Target, the ribonuclease P protein component from Adlercreutzia: METIKSNAEISKIFKEGKKSSNKYITVIIFPKNLEELSLNADFEHGLNGRVAFIAGRKNGNACWRNRAKRRLRELTKQFNGPWSGYDVLLVAKHSLTEANYSKVSSTIKNTLQELGLVEPGAE

Starting nanobody (VHH), numbered sequentially along the chain: QVQLQESGGGLVQAGGSLRLSCAASGSDFSFRFATWYRQAPGKQREWVATMFIHDYLNYASSVEGRFTLSRDNAKNTVYLQMNSLKPEDTAVYYCNLGNFAGEYWGQGTQVTVSS

Predicted structure:
Amino acid sequence: METIKSNAEISKIFKEGKKSSNKYITVIIFPKNLEELSLNADFEHGLNGRVAFIAGRKNGNACWRNRAKRRLRELTKQFNGPWSGYDVLLVAKHSLTEANYSKVSSTIKNTLQELGLVEPGAE
Amino acid sequence: QVQLQESGGGLVQAGGSLRLSCAASGSDFSFRFATWYRQAPGKQREWVATMFIHDYLNYASSVEGRFTLSRDNAKNTVYLQMNSLKPEDTAVYYCNLGNFAGEYWGQGTQVTVSS
């Protein structure tokens, strides 16, 4: 799973990305910059999606943060992320780890559909 | 299965215009991005422009201000309007569309700009 590595890139996505939230997470989507990636033959990887899992210290200790990031990774896999063409931030709220996976999954699916990352009507 | 057909290429004099079309065949086509690439003889393929969801449009610096992306959802077609064409724009232009099932490529359409 390819991740966004630069703090500068993450900050830009926070500032300029399109956001949607629910009680468990905030999702932020931003398009990849293809000119920097495609000036030479990196087309096979230039459209690869990237993700960042954000679990802030204000929401829990290191144990909670690790659990939150693990759950975000599982959800990302379930919904076929990373999503080609896009950089996506998944920002955990404290409640992400408190509800069962099925309940979290169905709520997050709706948020991903609103952003165009999951096909409408998919189950 | 989705199939793509590019059209609108041809021979044009420098300063002229062409509109390329990328039509997707198949039912219920909804794309997450639509990209134009081009490849000139003896050169590597280069990115030209991409239409993303949520009204994001990105252009290579070499074409910005001259080329314009648009779409017609009723026809499942993406357009590349190319104005103020230069001999350096001579290439085969390829359309790449991505949806929830994968990415699709057209066969390409030749654009030749004579001086």
């Amino acid at each position: 799973m390819e991740t966004i590595k630069s703090n500068a890139e993450i900050s830009k996505i926070f500032k300029e990305g399109k956001k949607s939230s629910n009680k468990y997470i905030t999702v932020i989507i931003f398009p990849k910059n293809l000119e920097e990636l495609s000036l030479n033959a990196d087309f096979e990887h230039g459209l690869n999606g990237r993700v960042a899992f954000i679990a802030g210290r204000k929401n829990g200790n290191a144990c909670w943060r690790n659990r939150a990031k693990r759950r975000l990774r599982e959800l990302t896999k379930q919904f076929n992320g990373p999503w080609s063409g896009y950089d996506v931030l998944l920002v955990a709220k404290h409640s992400l780890t408190e509800a069962n996976y099925s309940k979290v999954s169905s709520t997050i699916k709706n948020t991903l559909q609103e952003l165009g990352l999951v096909e409408p009507g998919a189950e | 299965q989705v199939q793509l057909q590019e059209s609108g290429g041809g021979l044009v004099q420098a300063g002229g215009s062409l509109r390329l079309s990328c039509a997707a065949s198949g039912s219920d086509f909804s794309f997450r991005f639509a990209t134009w690439y081009r490849q000139a003889p003896g050169k590597q393929r280069e990115w030209v422009a991409t239409m993303f969801i949520h009204d994001y449009l990105n252009y290579a610096s070499s074409v910005e201000g001259r080329f314009t992306l648009s779409r017609d959802n009723a026809k499942n077609t993406v357009y590349l309007q190319m104005n103020s064409l230069k001999p350096e724009d001579t290439a085969v232009y390829y359309c790449n569309l991505g949806n929830f099932a994968g990415e699709y490529w057209g066969q390409g359409t030749q654009v030749t700009v004579s001086s």

All structures and binding effects described here come from prediction, and none has been measured.

## Step 1: F52Q

The CDR2 substitution F52Q is predicted to be highly damaging. In the starting design, binder Phe52 rests against target Pro31, Gly85 and Tyr86, whereas the glutamine variant yields no reliable complex. A flexible, polar amide is probably a poor replacement for a flat ring on this largely nonpolar patch. Phe52 is retained.

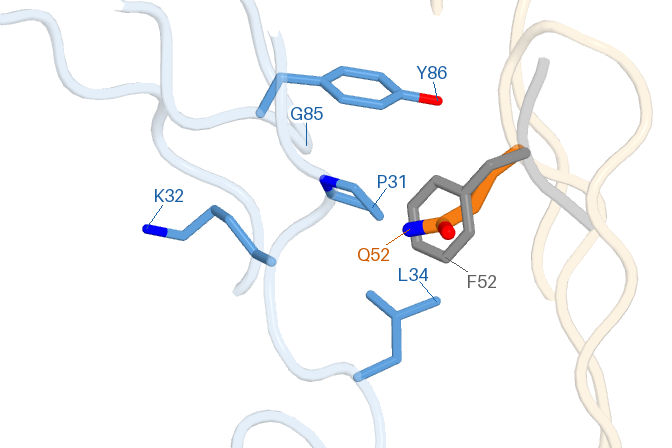
F52Q beside target Pro31, Gly85 and Tyr86, with the old side chain gray, the new one orange and target residues blue. Only one of the repeated predictions is pictured each time, with dashes for its possible hydrogen bonds; the discussion ignores those that don't recur across predictions.

## Step 2: R32Y

With R32Y in CDR1, predicted affinity decreases sharply. Binder Arg32 lies against target Trp83 and hydrogen-bonds through its backbone to target Tyr86. The tyrosine variant cannot be placed on the target with confidence. Tyrosine could in principle keep the backbone bond, so the loss may reflect a need for arginine's flexibility or charge. The starting design stands.

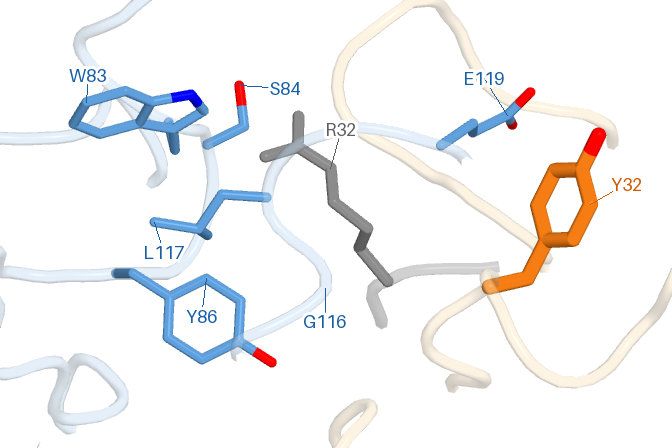
R32Y with target Trp83, Ser84, Tyr86 and Glu119.

## Step 3: F29V

F29V, also in CDR1, is predicted to be advantageous. Neither phenylalanine nor valine at binder position 29 contacts the target consistently, and elsewhere binder Arg45 loses its packing on target Phe43. The contacts do not explain the gain, although a smaller side chain might let the loop settle differently. The F29V variant becomes the best design so far.

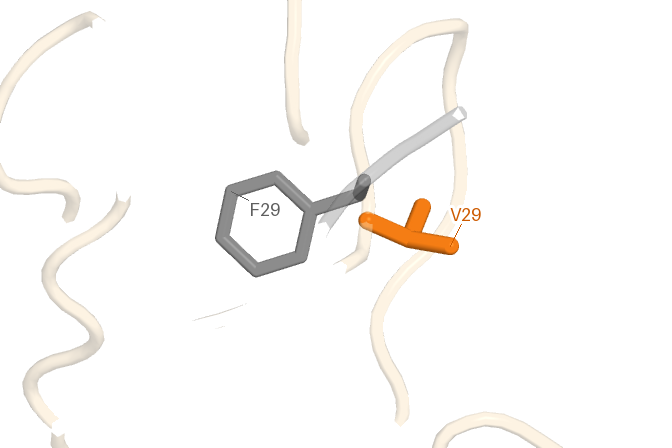
F29V, with no target residue near enough to be drawn.

## Step 4: Y59K and F100K

Combining Y59K in CDR2 with F100K in CDR3 gives a design that is inferior by the score. Binder position 59 only grazes target Glu35 with either side chain. Binder Phe100 covers target Leu117, Val118 and Glu119, but lysine keeps only Glu119. Binder Arg32 gains contacts with target Trp83, Ser84 and Tyr86, apparently without compensating. Lost nonpolar packing at position 100 is a plausible cause, though the substitutions are not tested separately. Neither is kept.

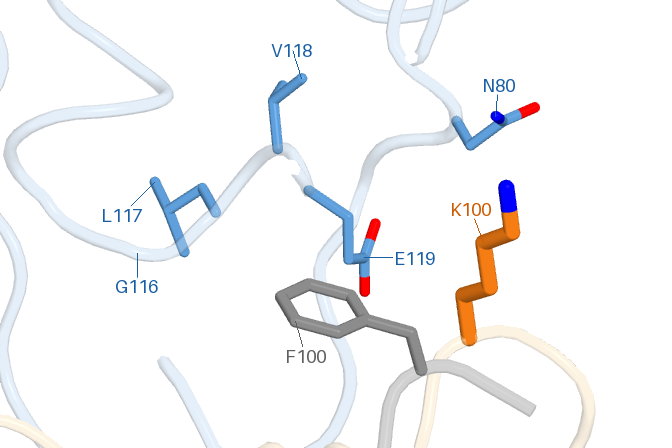
F100K with target Leu117, Val118 and Glu119.

## Step 5: F52I and H54L

Predicted affinity decreases steeply when F52I and H54L are introduced together, and no dependable pose remains. Isoleucine removes the ring that meets target Pro31, Gly85 and Tyr86. Binder His54 packs against target Lys18 and Leu115 and hydrogen-bonds to the Leu115 backbone, which a leucine side chain cannot do. Either change could be responsible, and both are discarded.

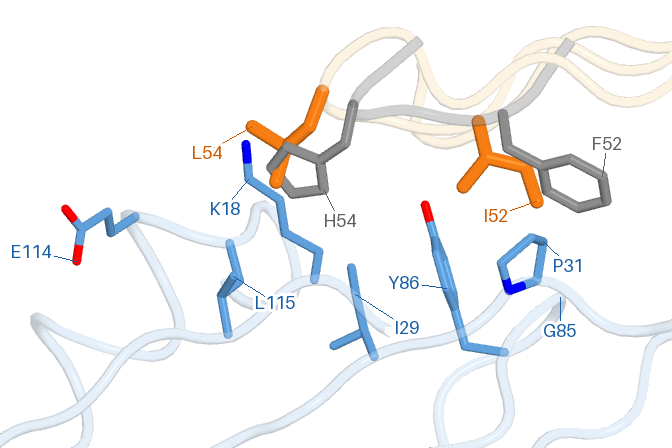
F52I and H54L with target Lys18, Pro31, Gly85, Tyr86 and Leu115.

## Step 6: F33Y

The CDR1 substitution F33Y is predicted to be tolerated, leaving the score about level. Binder Tyr33 touches target Leu47, Ser84 and Gly85 just as phenylalanine does, and binder Arg32 regains contact with target Trp83. The ring seems to do the same job in both cases, with room for a hydroxyl but no evident use for it. The best design so far keeps Phe33.

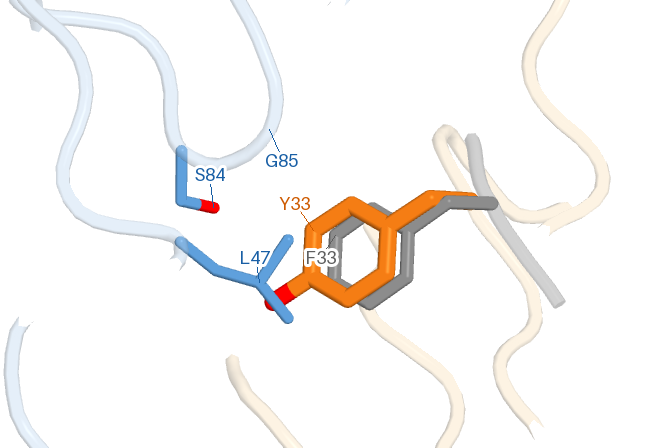
F33Y with target Leu47, Ser84 and Gly85.

## Step 7: R32M and F52I

The pair R32M and F52I is far inferior by the score, with no trustworthy model of the complex. In the best design so far, binder Arg32 hydrogen-bonds to the backbone of target Ser84 and, through its own backbone, to target Tyr86. Methionine offers length without arginine's hydrogen-bond donors, while isoleucine again removes the ring facing target Pro31 and Tyr86. F52I is shared with step 5, which casts suspicion on it without isolating it. The pair is dropped.

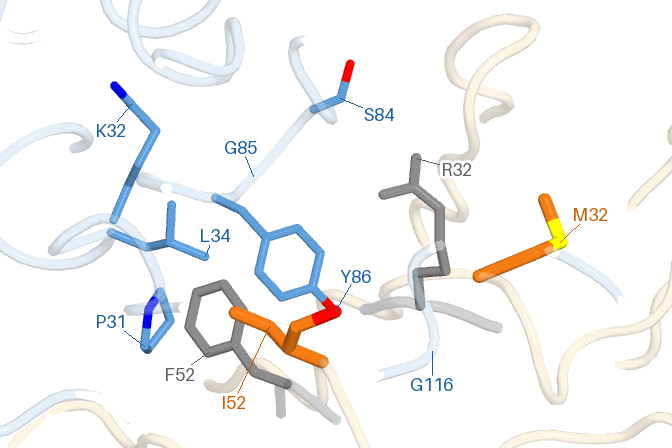
F52I and R32M with target Pro31, Ser84, Gly85 and Tyr86.

## Step 8: R32A and Y56W

R32A together with Y56W in CDR2 is predicted to be severely damaging. Binder Ala32 has no lasting contact, so the bonds to target Ser84 and Tyr86 disappear. Binder Tyr56 hydrogen-bonds to the backbones of target Glu16 and Lys18 and packs on Phe30 and Pro31; tryptophan instead lies against Lys18, Ile29 and Pro31.

Elsewhere, binder Phe100 loses target Val118 and Glu119, while binder Phe31, Phe33 and Trp47 pick up target Pro120, Tyr86 and Ser38, respectively. Such scattered changes suggest a shifted binder, but this step cannot show which substitution moves it. Neither is adopted here.

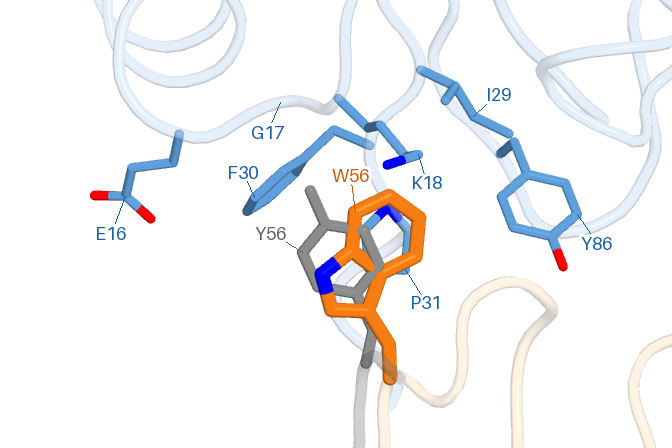
Y56W with target Glu16, Lys18, Ile29, Phe30 and Pro31.

## Step 9: G102R

After G102R in CDR3, predicted affinity decreases. Binder position 102 makes no persistent target contact before or after, yet nearby Phe100 loses target Val118 and Glu119. Binder Ser30 now hydrogen-bonds to target Glu119, and binder Arg32 forms a salt bridge with Glu119 and a hydrogen bond to the target Gly116 backbone. Glycine may permit a CDR3 shape that seats Phe100, a benefit the new polar contacts seem unable to replace. Gly102 stays.

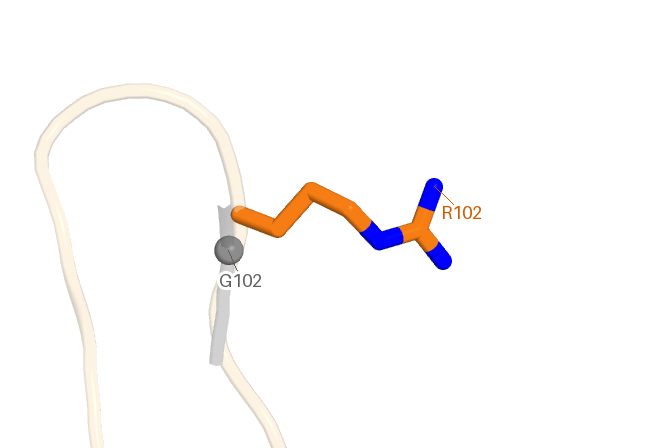
G102R, for which no target residue lies close enough to appear.

## Step 10: T50I, N58G and F100A

The combination of T50I, N58G and F100A is inferior by the score. In CDR2, binder position 50 trades slight contact with target Leu34 for packing on target Leu47, and position 58 moves from brushing target Pro31 and Lys32 to brushing Leu34. Binder Ala100 scarcely reaches target Glu119 and leaves Leu117 and Val118 uncovered.

Binder Tyr56 and Ser61 also lose hydrogen bonds to target Lys18 and Glu35, respectively, although binder Ser30 and Arg32 gain contacts. Removing the Phe100 ring may contribute, as in step 4, but the effects are inseparable. None of the three is retained.

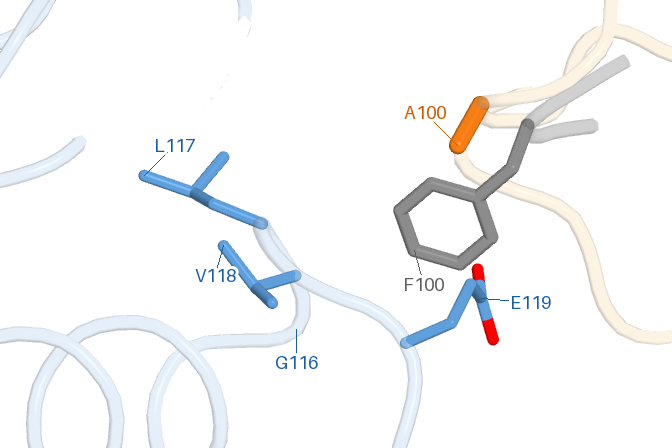
F100A with target Leu117, Val118 and Glu119.

## Step 11: R32Y, Y56K and F100N

With R32Y, Y56K and F100N, predicted affinity decreases greatly, and the binding mode becomes uncertain. The substitutions remove the arginine beside target Ser84 and the binder rings that cover target Phe30 and Pro31 and target Leu117 to Glu119. R32Y alone has a similar effect in step 2, so little can be inferred about the other two. The best design so far is unchanged.

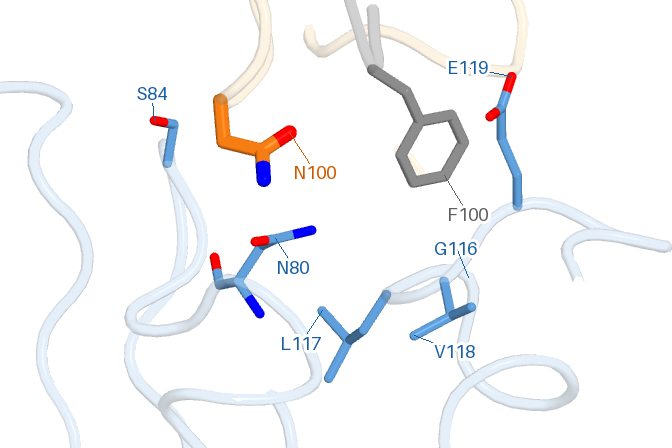
F100N, with the variant overlaid on the earlier design's pose, near target Leu117, Val118 and Glu119.

## Step 12: F52M

On its own, F52M is predicted to be strongly damaging. The packing of binder Phe52 on target Pro31, Gly85 and Tyr86 gives way to a complex that cannot be modelled reliably. Because methionine is nonpolar and similar in size, hydrophobicity alone appears insufficient, and the patch probably favors a rigid aromatic face. Phe52 remains.

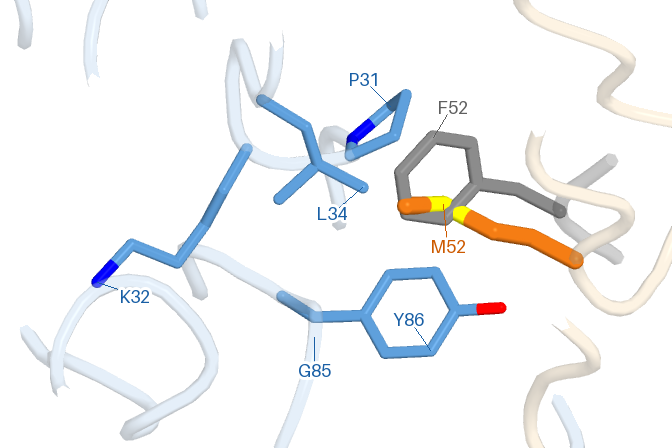
F52M with target Pro31, Gly85 and Tyr86.

## Step 13: N96K and F100L

Two CDR3 substitutions, N96K and F100L, produce a design markedly inferior by the score. Binder Lys96 packs against target Leu47, which asparagine hardly touches. Binder Leu100 keeps target Val118 and Glu119 but loses Leu117, and binder Trp47 gains target Ser38. These modest changes do not account for so large a decline, though a charge beside a nonpolar leucine could be costly. Both substitutions are set aside.

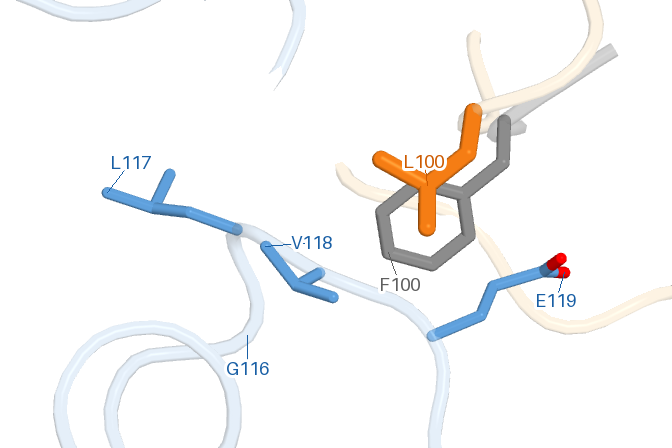
F100L with target Leu117, Val118 and Glu119.

## Step 14: F33R and Y56F

Introducing F33R with Y56F is predicted to be damaging. Binder Arg33 hydrogen-bonds to target Ser84 but gives up the ring's packing on Leu47, Ser84 and Gly85. Binder Phe56 still meets target Phe30 and Pro31 and packs on Lys18, but without a hydroxyl it loses the bonds to the Glu16 and Lys18 backbones. Binder Phe52 gains target Leu34. Either loss might explain the result, and the pair is not carried forward.

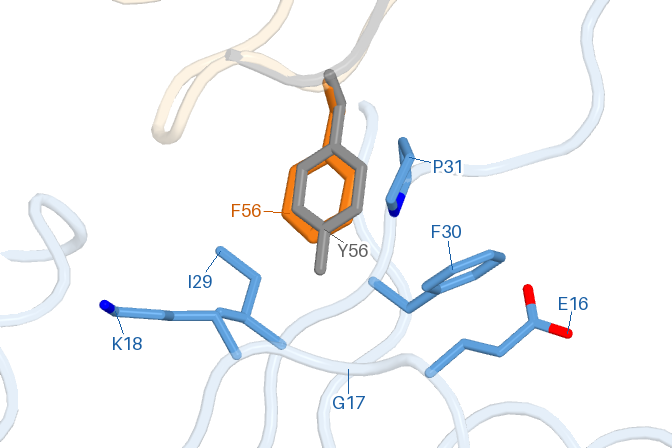
Y56F with target Glu16, Lys18, Phe30 and Pro31.

## Step 15: F33E, F52L and F100V

When F33E, F52L and F100V are combined, predicted affinity decreases drastically, and no credible pose is found. Three binder rings are removed at once: those facing target Leu47, target Pro31 and Tyr86, and target Leu117 to Glu119. The result agrees with the other replacements of Phe52, but cannot be assigned to one position. All three phenylalanines stay.

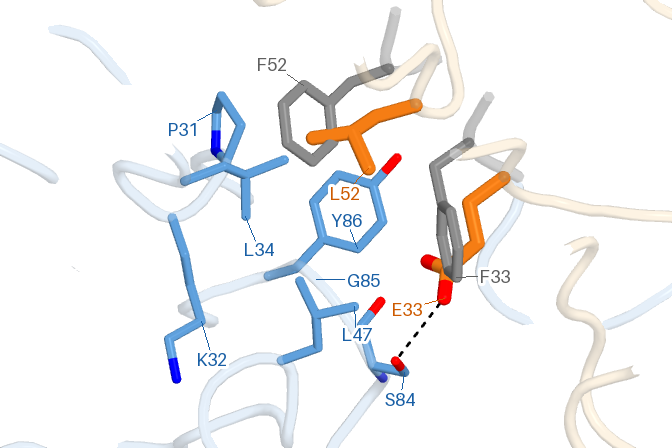
F52L and F33E with target Pro31, Leu47, Ser84, Gly85 and Tyr86.

## Step 16: I53S

The CDR2 substitution I53S is far inferior by the score. Binder Ile53 packs on target Ile29, Tyr86 and Gly116 and forms a backbone hydrogen bond to Tyr86. Serine preserves that bond and adds another to Tyr86, but loses all of the packing, and binder Tyr56 loses target Phe30. Nonpolar bulk apparently matters more here than an extra hydrogen bond. Serine is not adopted.

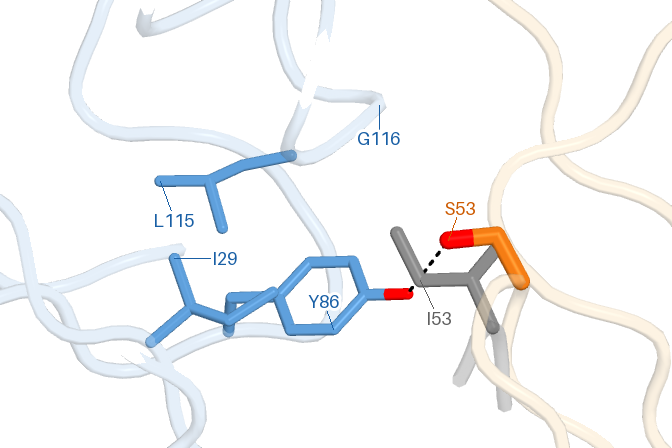
I53S with target Ile29, Tyr86 and Gly116.

## Step 17: I53L, N58Q and A101N

With I53L, N58Q and A101N together, predicted affinity increases. Binder Leu53 no longer touches target Ile29, but retains the packing on Tyr86 and Gly116 and the backbone bond to Tyr86. Where binder Asn58 only skims target Pro31 and Lys32, the longer glutamine hydrogen-bonds to the backbones of Lys32 and Leu34. Binder position 101 remains without regular target contact, and binder Phe52 gains target Leu34.

The glutamine's reach is a plausible source of the gain, although no variant isolates it. All three substitutions join F29V in the best design so far.

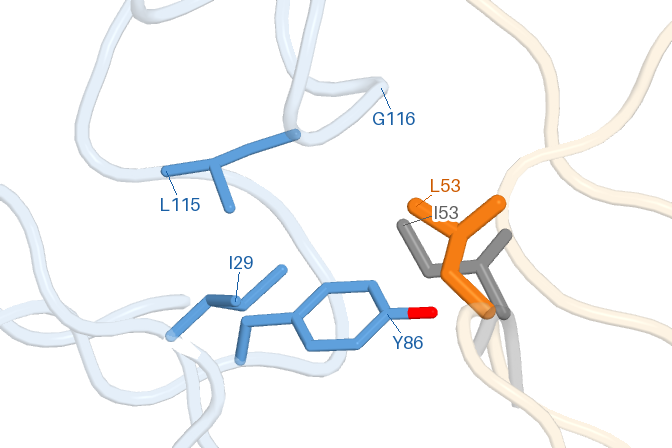
I53L with target Ile29, Tyr86 and Gly116.

## Step 18: T50R and Y56W

The pair T50R and Y56W is superior by the score. Binder Arg50 packs on target Leu34, as threonine now does. Binder Trp56 gives up tyrosine's hydrogen bonds to the target Glu16 and Lys18 backbones, but spreads across Gly17, Lys18, Ile29, Phe30 and Pro31. Binder Arg45 gains a salt bridge with target Glu44, binder Phe100 reaches target Pro120, and binder Phe33 loses target Gly85.

Broader packing may outweigh the lost bonds, though credit cannot be divided between the substitutions. Y56W also appears in step 8, so that decline probably reflects R32A or the different background. Both substitutions are kept.

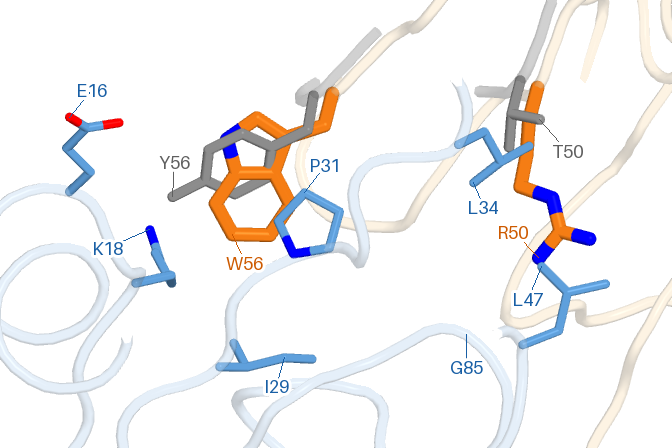
Y56W and T50R with target Lys18, Ile29, Pro31 and Leu34.

## Final design and target preferences

The best design overall carries F29V, T50R, I53L, Y56W, N58Q and A101N. It is far superior to the starting nanobody by the score, and its interface is predicted with confidence.

Final sequence: QVQLQESGGGLVQAGGSLRLSCAASGSDVSFRFATWYRQAPGKQREWVARMFLHDWLQYASSVEGRFTLSRDNAKNTVYLQMNSLKPEDTAVYYCNLGNFNGEYWGQGTQVTVSS

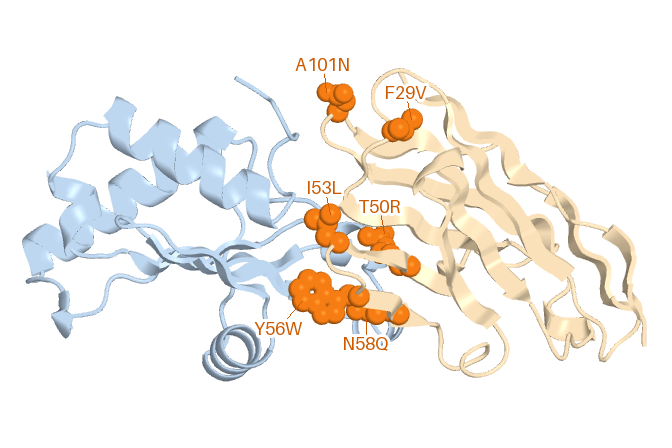
The final complex, with the target pale blue, the binder pale orange and side chains that differ from the start shown as orange spheres.

The predictions favor an interface centered on CDR2, over the target strands bearing Pro31 and Tyr86. They favor phenylalanine at binder position 52, where every replacement tried accompanies loss of a reliable pose, and a bulky aliphatic residue at 53, whose backbone bonds to target Tyr86. The best model also has His54 bonded to the target Leu115 backbone, a broad ring at 56 over target Lys18 and Ile29 to Pro31, and Gln58 reaching the target Lys32 and Leu34 backbones. These three choices are supported only in combinations.

Around this center, the predictions favor binder Arg32, although its final contact is only a backbone bond to target Tyr86, and phenylalanine or tyrosine at 33. Phe100 appears suited to the target loop from Gly116 to Pro120, though it is never replaced alone. Away from direct contact, valine is favored over phenylalanine at binder position 29, and glycine over arginine at 102. Binder Arg45, Trp47, Arg50 and Ser61 add contacts along target Leu34, Glu35, Phe43 and Glu44, while a possible repulsion between binder Asp28 and target Glu119 remains untested.

The predictions argue against removing the ring at binder position 52, replacing Arg32, or giving up nonpolar packing at 53, and more tentatively at 33 and 100, for small or polar side chains.